The target is a DUF2267 domain-containing protein from Desulfocurvibacter africanus, with this sequence: MNFSQFVQRVQERSSAPSREASTTAAISVLTTLSERISRGQRLNLSAQLPNELKPPFMTDDRQEGFGVEEFVRRVQGRCGVEHDEAAALSRAVLGTLNEAIAPGEIDDVASELPKEFDSLLSGNA

The starting design is a 91-residue minibinder: GRRRRRLRRRLRRLLRLAKELEEEVGRAERRNPGGGEEVREILREVRRIVTELQRYLYALSFFDDDDEDLDTVLSAISKRLRQLLRQARAV

The two are predicted to dock like this:
């Protein structure tokens, strides 16, 4: 999946009004995800993503331990949208991520996250 | 190439603007540490943009000179930075 296809799928899975808004959502959600997962998982996901979406994962920052509420708050701030829209964009981007990476890789990501993140990984988007 | 040099200049300009906003909001927050949550939230978001721009600048060598999608990424980040500037002015 290339960058244009990723952004288009995010837009199709969400109510984002434009390609630019979908791009913002993709970067914002993936950056927030990168902060919550291990360095090993950052490298694994980065290897399976288009070049324009690798930089969020190219960091040596320490893995943070925040929950789903803080995840959505960070996405909300990064996108400049209301809470419910930030949650919906998070589901749309994470659903698109699941489509973009090898089968079963999303389960490895989920294994690093508290169960409350199931609300973002449910696949409804 | 010439396009990569232009993208580097655009990235460096955006990073400079983000860091200037970070310092301005940071000074305001330090002068009034009991200030509203809105100022503190703006500061957190600006710091996140600084980090994002640094990551793209670091990764610039991974992009082809004919990769127009990086400009799309930078336009999205620029729009968010301008929104934060407007929010900071309203505080």
């Amino acid at each position: 999946m290339n960058f244009s296809q990723f952004v288009q799928r995010v837009q199709e899975r969400s109510s984002a009004p434009s390609r630019e808004a979908s791009t913002t959502a993709a970067i914002s959600v993936l950056t927030t995800l990168s902060e919550r997962i291990s360095r090993g998982q950052r490298l694994n996901l980065s290897a399976q993503l288009p070049n324009e979406l690798k930089p969020p994962f190219m960091t040596d920052d320490r893995q943070e331990g925040f929950g789903v509420e803080e995840f959505v708050r960070r996405v909300q701030g990064r996108c400049g949208v209301e809470h419910d829209e930030a949650a919906a964009l998070s589901r749309a981007v994470l659903g698109t991520l699941n489509e973009a990476i090898a089968p079963g890789e999303i389960d490895d990501v989920a294994s690093e996250l508290p169960k409350e993140f199931d609300s973002l990984l449910s696949g409804n988007a | 190439g010439r396009r990569r040099r232009r993208l580097r200049r655009r990235l460096r300009r955006l990073l400079r603007l983000a860091k200037e906003l970070e310092e301005e909001v940071g000074r305001a927050e330090r002068r009034n540490p009991g200030g509203g949550e809105e100022v503190r939230e703006i500061l957190r978001e600006v710091r996140r943009i600084v980090t994002e721009l640094q990551r793209y600048l670091y990764a610039l060598s991974f992009f082809d000179d004919d990769d127009e999608d990086l400009d799309t990424v930078l336009s999205a980040i620029s729009k968010r930075l301008r929104q934060l500037l407007r929010q900071a002015r309203a505080v």

The binder rests its second and third helices, and the loop between them, against the target. Its second helix runs from the target's Arg74 and Arg78 to Pro55 and Met58, the loop lies by the target's Asn51 and Glu52, and the third helix covers the target's Phe3, Thr23 and Ile27. All structures and effects described here come from a prediction model, not from measurement, and real binding may differ. Each variant is compared with the parent sequence, meaning the best design so far.

Should the Tyr56His variant bind worse than the parent sequence? Yes, it is predicted to. In the binder's second helix, Tyr56 lies against the target's Pro55 and hydrogen-bonds to the backbone of the target's Glu52. Histidine is shorter and may not reach as well, and the model cannot place this variant reliably.

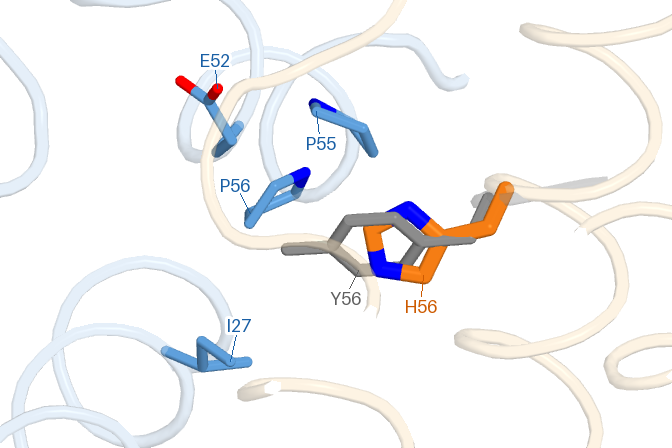
Tyr56His laid onto the parent's pose, with the old side chain gray, the new one orange and target Ile27, Glu52, Pro55 and Pro56 blue. Each close-up shows one of several predicted models, with close polar atoms joined by dashes; only those that persist from model to model count as bonds in the text.

Do Glu45Met, Phe63Lys, Lys79Arg and Ala88Val together improve recognition of the target? No, predicted recognition worsens, and the pose becomes uncertain. In the parent, the binder's Glu45 meets target Gly77, and its loop residue Phe63 covers target Asn51, Glu52 and Pro55. The other positions make little or no contact. Losing the ring may matter, but no substitution can be singled out.

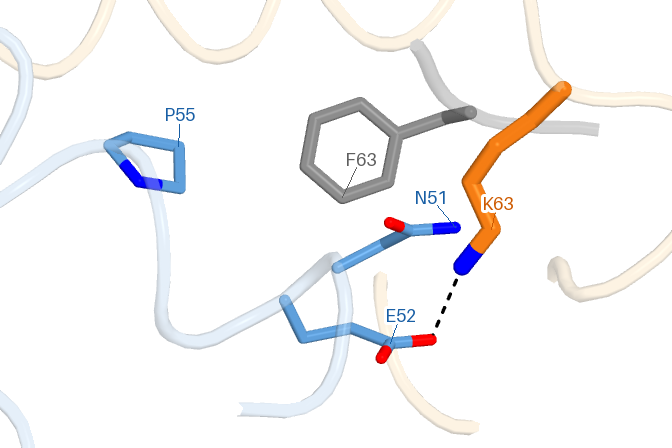
Phe63Lys beside target Asn51, Glu52 and Pro55.

Is predicted binding lower or higher after Ile49Thr? Much higher. In the binder's second helix, Ile49 has no lasting contact, and threonine only grazes target Gly77 and Arg78. Elsewhere, the binder's Asp65 gains a hydrogen bond to target Asn51, while its Arg48 loses a salt bridge to target Glu70. A smaller, polar side chain may let the helix settle differently, though its own contacts do not explain so large a gain. This variant becomes the parent sequence.

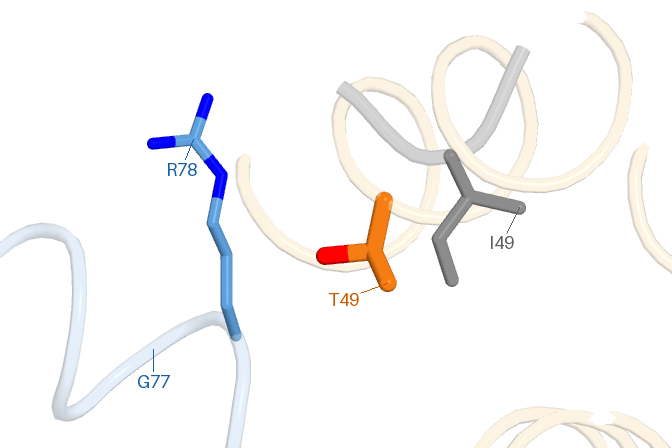
Ile49Thr beside target Gly77 and Arg78.

Is binding lost with Asp66Val? Yes, it is expected to decline. Asp66, in the binder's loop, only brushes target Glu52, and valine makes no regular contact. The binder's Tyr56 also loses touch with target Ile27 and Pro56, suggesting an indirect effect through the loop's shape.

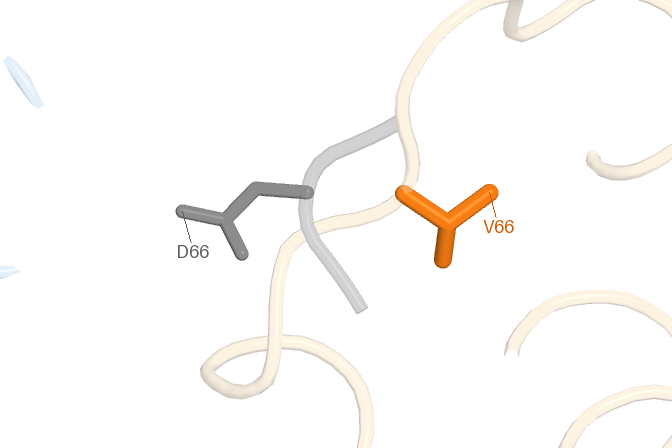
Asp66Val, with the old binder laid onto the new pose.

Does the Ala59Tyr variant show enhanced predicted affinity? Yes, enhanced. Late in the binder's second helix, Ala59 touches only target Pro55. Tyrosine also lies against target Met58 and hydrogen-bonds to its backbone. A broad ring with a polar tip plausibly suits these nonpolar side chains and the backbone beside them. The substitution is carried forward.

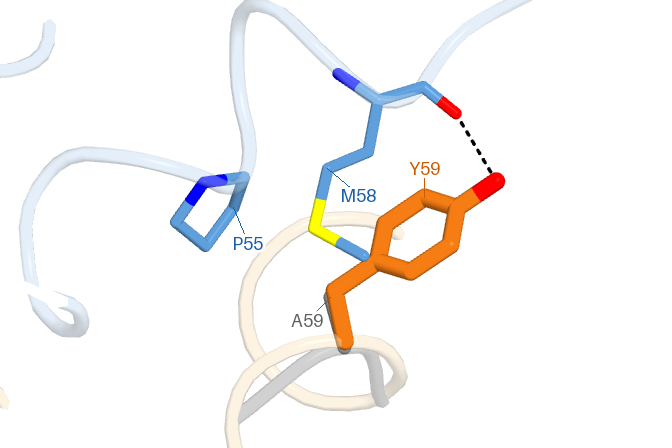
Ala59Tyr beside target Pro55 and Met58.

Should Tyr56His bind worse than this new parent sequence? Yes, far worse in the prediction, with no dependable pose. The binder's Tyr56 now fits among target Ile27, Pro55 and Pro56 while keeping its backbone hydrogen bond. A smaller, more polar ring probably cannot do both jobs.

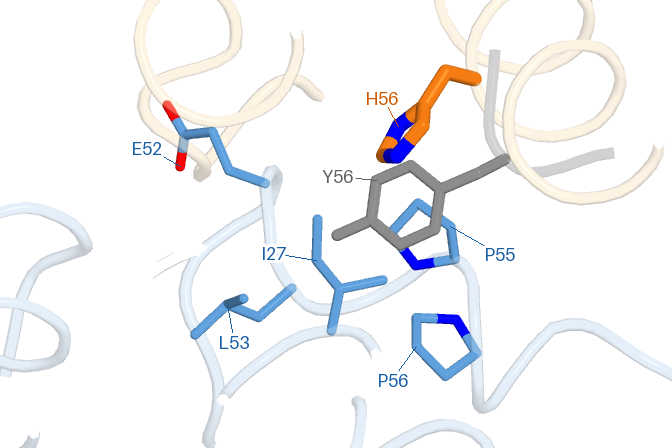
Tyr56His laid onto the parent's pose, near target Ile27, Glu52, Pro55 and Pro56.

Does Tyr56Met confer improved recognition? No, predicted recognition worsens sharply, and the model finds no convincing placement. Methionine is nonpolar enough for the target's isoleucine and prolines, but it has neither a flat ring nor a hydroxyl to offer the backbone.

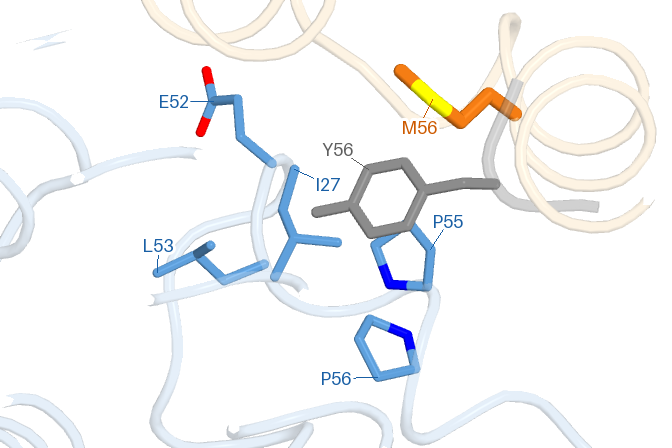
Tyr56Met laid onto the parent's pose, near target Ile27, Glu52, Pro55 and Pro56.

Is modelled binding lower or higher after Asp67Asn? Neither; it is essentially the same. At the start of the binder's third helix, Asp67 has no persistent contact, and asparagine just skims target Glu52. Some nearby packing is lost, but this charge seems to matter little. The parent sequence stays.

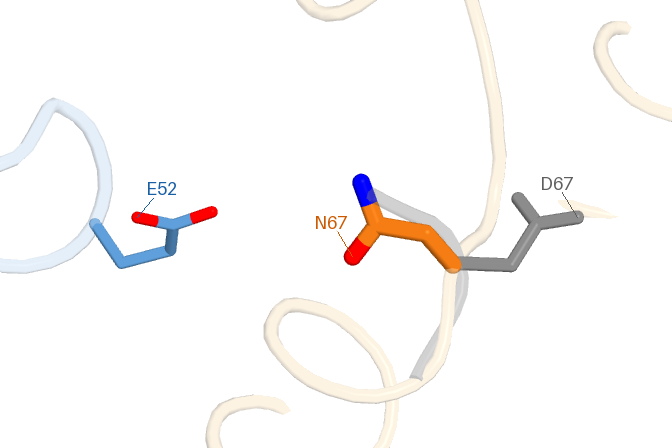
Asp67Asn beside target Glu52.

Is binding lost with Tyr59Gln? Yes, the model expects a decline. Glutamine scarcely reaches target Pro55 and Met58, and the tyrosine's hydrogen bond disappears. The binder shifts and trades some salt bridges for others, which suggests that the ring helps hold it in position.

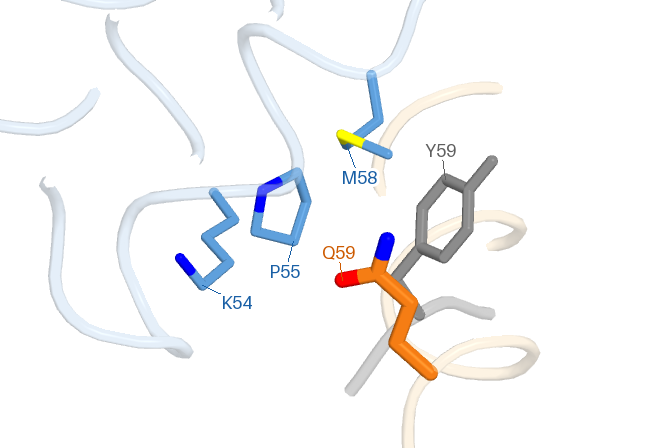
Tyr59Gln near target Lys54, Pro55 and Met58, with the old binder laid onto the new pose.

Does a variant with Arg48Glu, Leu70Arg, Ala76Asn and Arg80Tyr show enhanced affinity? No, predicted affinity is greatly diminished, and the pose is unresolved. The binder's Arg48 lies against target Arg74. In its third helix, Leu70 grazes target Glu52, Ala76 sits against target Thr23, and Arg80 hydrogen-bonds to the backbone of target Gly77 and Arg78. Crowding or lost hydrogen bonds could be responsible, but the effects cannot be separated.

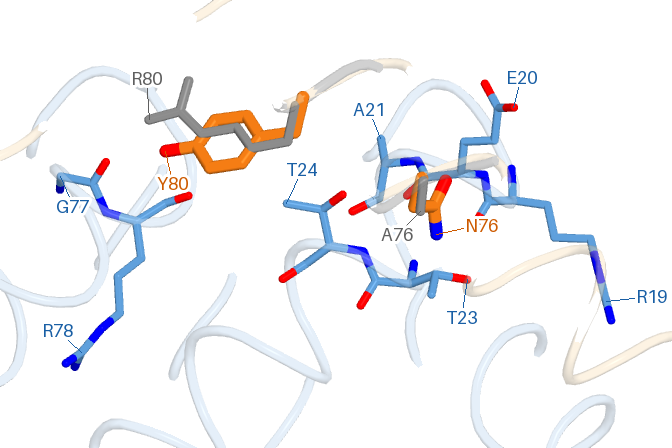
Arg80Tyr and Ala76Asn laid onto the parent's pose, near target Glu20, Thr23, Thr24, Gly77 and Arg78.

Should the Tyr56Phe variant bind worse than the parent sequence? Yes, it is computed to bind far worse. Phenylalanine still touches target Glu52 and Pro55, but loses the backbone hydrogen bond and the contacts with target Ile27 and Pro56. Only the hydroxyl has been removed, so it appears to anchor the ring, which fits the histidine and methionine results too.

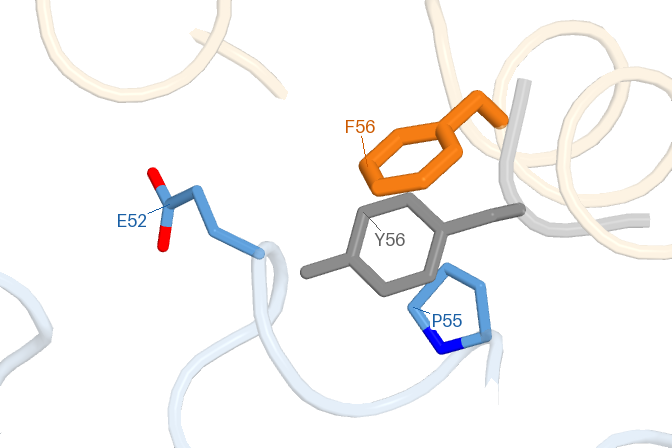
Tyr56Phe beside target Glu52 and Pro55, with the old binder laid onto the new pose.

Does Ser75Asp improve recognition? No, predicted recognition is about the same. In the binder's third helix, Ser75 lightly touches target Glu20, and aspartate puts a like charge beside it. Water may soften the repulsion at this edge of the interface. The substitution is not kept.

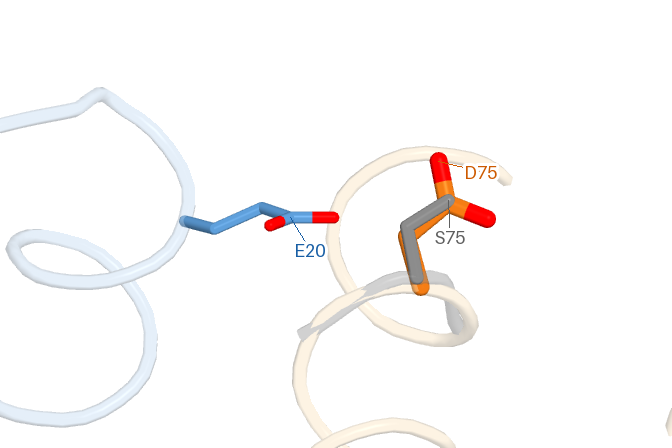
Ser75Asp beside target Glu20.

Is predicted binding lower or higher after Arg80Glu? Lower. The binder's Arg80 donates hydrogen bonds to the backbone of target Gly77 and Arg78, at the end of a helix. Glutamate still touches target Arg78 but cannot donate to those carbonyls. Matching the backbone seems to count for more here than opposing the arginine's charge.

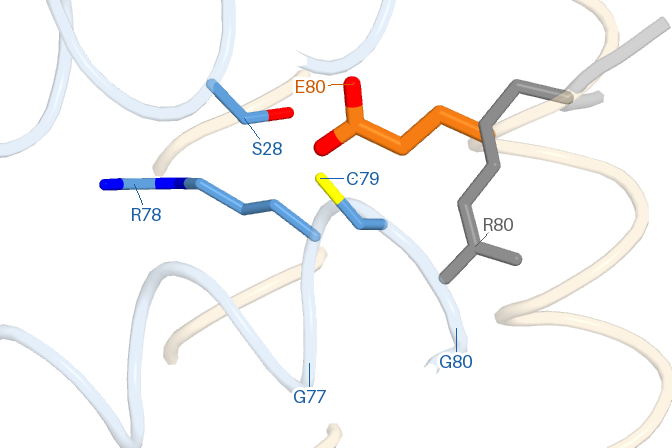
Arg80Glu near target Gly77, Arg78, Cys79 and Gly80.

Is binding lost with Phe63Val? Yes, predicted binding declines. From the binder's loop, Phe63 now spreads over target Asn51, Lys54 and Met58. Valine holds on to none of them, presumably because it is too short, and nothing in the loop makes up the loss.

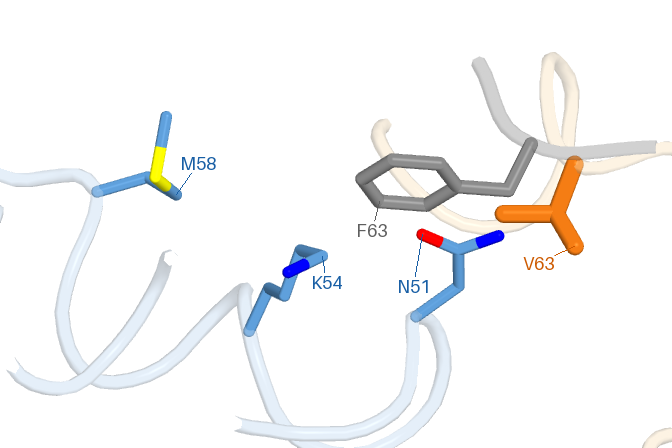
Phe63Val near target Asn51, Lys54 and Met58.

Does the binder's Glu52Asp variant show enhanced affinity? Yes, according to the model. This second-helix residue keeps its salt bridge to target Arg78, stays near the like charge of target Glu35, and now rests against target Thr31. The binder's Arg48 also settles against target Arg78, although its Asp65 loses the hydrogen bond to target Asn51. The shorter acid may fit more snugly, and this variant becomes the parent sequence.

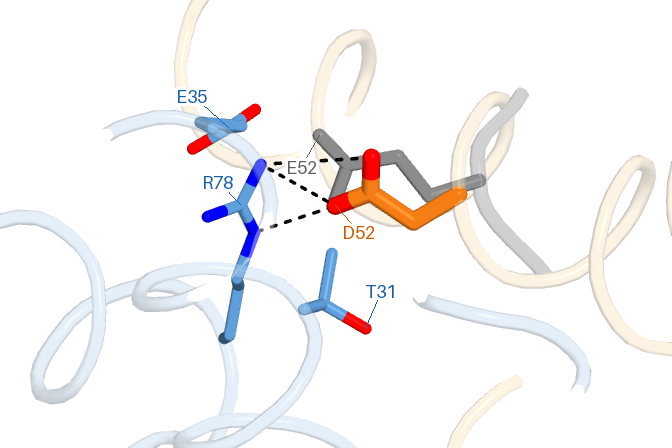
The binder's Glu52Asp among target Thr31, Glu35 and Arg78.

Should a variant with Glu41Arg, Phe63Leu, Asp69Asn and Ile77Glu bind worse than the parent sequence? Yes, far worse by prediction, and no trustworthy pose emerges. The binder's Glu41 lies near target Arg73, its Phe63 supplies the loop's packing, its Asp69 hydrogen-bonds to target Ser4, and its Ile77 meets target Ile27. A charge against that isoleucine is one plausible cost, but no cause is isolated.

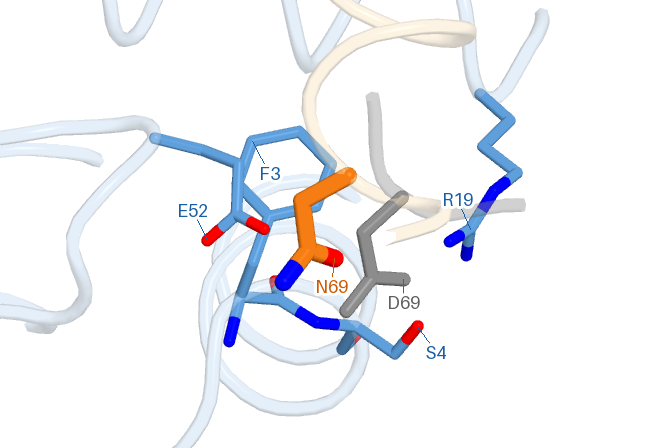
Asp69Asn laid onto the parent's pose, near target Phe3, Ser4, Arg19 and Glu52.

Does Phe63Ser confer improved recognition? No, modelled recognition falls steeply. Serine leaves target Asn51, Lys54 and Met58 behind, the pose moves, and the binder's Asp52 loses its salt bridge to target Arg78. As with valine, removing the ring without replacing its contacts seems to loosen the interface.

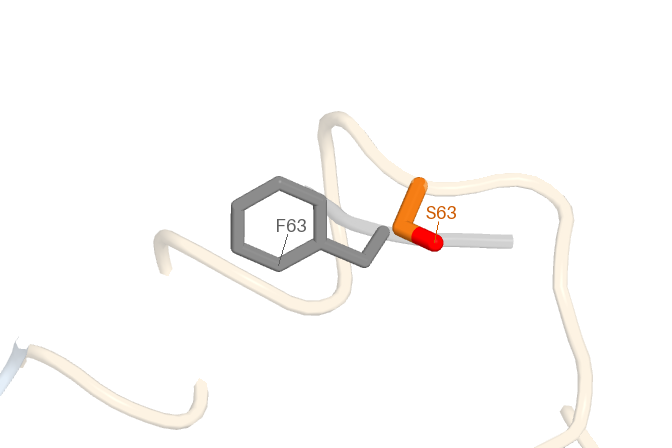
Phe63Ser, with the old binder laid onto the new pose.

Is expected binding lower or higher after Asp69Leu? Much lower. In the binder's third helix, Asp69 touches target Phe3 and Glu52 and hydrogen-bonds to target Ser4. Leucine removes a like-charge pairing and reaches target Ile27, but gives up that bond. The binder shifts, and its Tyr56 loses the backbone hydrogen bond, so the added nonpolar contact may come at the expense of that anchor.

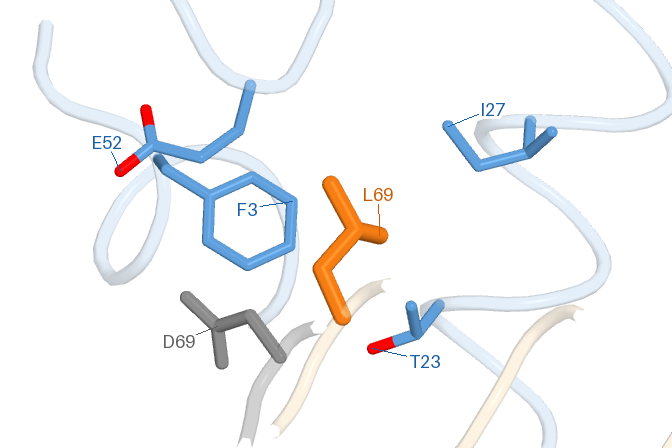
Asp69Leu near target Phe3, Thr23, Ile27 and Glu52, with the old binder laid onto the new pose.

Is binding lost with Leu53Tyr, Phe63Asn, Asp65Val and Ser75Met together? No, it is predicted to improve. The binder's Tyr53, like the leucine before it, makes only glancing contact, and its Asn63 gives up the ring's packing. However, its Val65 replaces an acid near target Glu52 and nestles against that residue and target Asn51, while its Met75 lies along target Glu20. Valine may take over the loop's grip, though none can be credited alone. All four are kept.

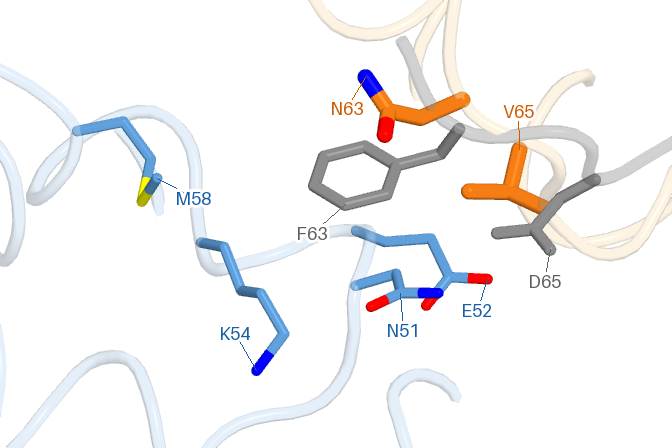
Phe63Asn and Asp65Val near target Asn51, Glu52, Lys54 and Met58.

The best design overall combines Ile49Thr, Glu52Asp, Leu53Tyr, Ala59Tyr, Phe63Asn, Asp65Val and Ser75Met. It has a confidently modelled interface and is predicted to bind far better than the start: GRRRRRLRRRLRRLLRLAKELEEEVGRAERRNPGGGEEVREILREVRRTVTDYQRYLYYLSFNDVDDEDLDTVLMAISKRLRQLLRQARAV

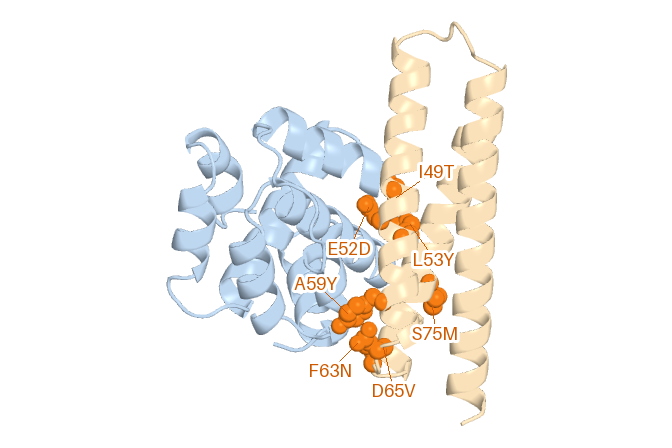
The final complex, with the target pale blue, the binder pale orange and side chains that differ from the start as orange spheres.

Against this target, the predictions favor a tyrosine at binder position 56, with its ring among target Ile27, Pro55 and Pro56 and a hydrogen bond to the backbone of target Glu52. They favor another tyrosine at binder position 59, over target Pro55 and Met58. Around target Gly77 and Arg78, they prefer a binder with threonine at 49, a short acid at 52 and an arginine at 80 that can donate to the backbone. The binder's loop seems to need a nonpolar contact near target Asn51, from Phe63 or perhaps from Val65 with its accompanying substitutions.

The predictions argue against replacing the binder's Tyr56, even with phenylalanine, and against shrinking its Phe63 without compensation. They also disfavor glutamine at binder position 59, valine at 66, leucine at 69 and glutamate at 80. Charge changes at binder positions 67 and 75 make little predicted difference, so close fit and backbone hydrogen bonds look like better guides here than charge matching alone.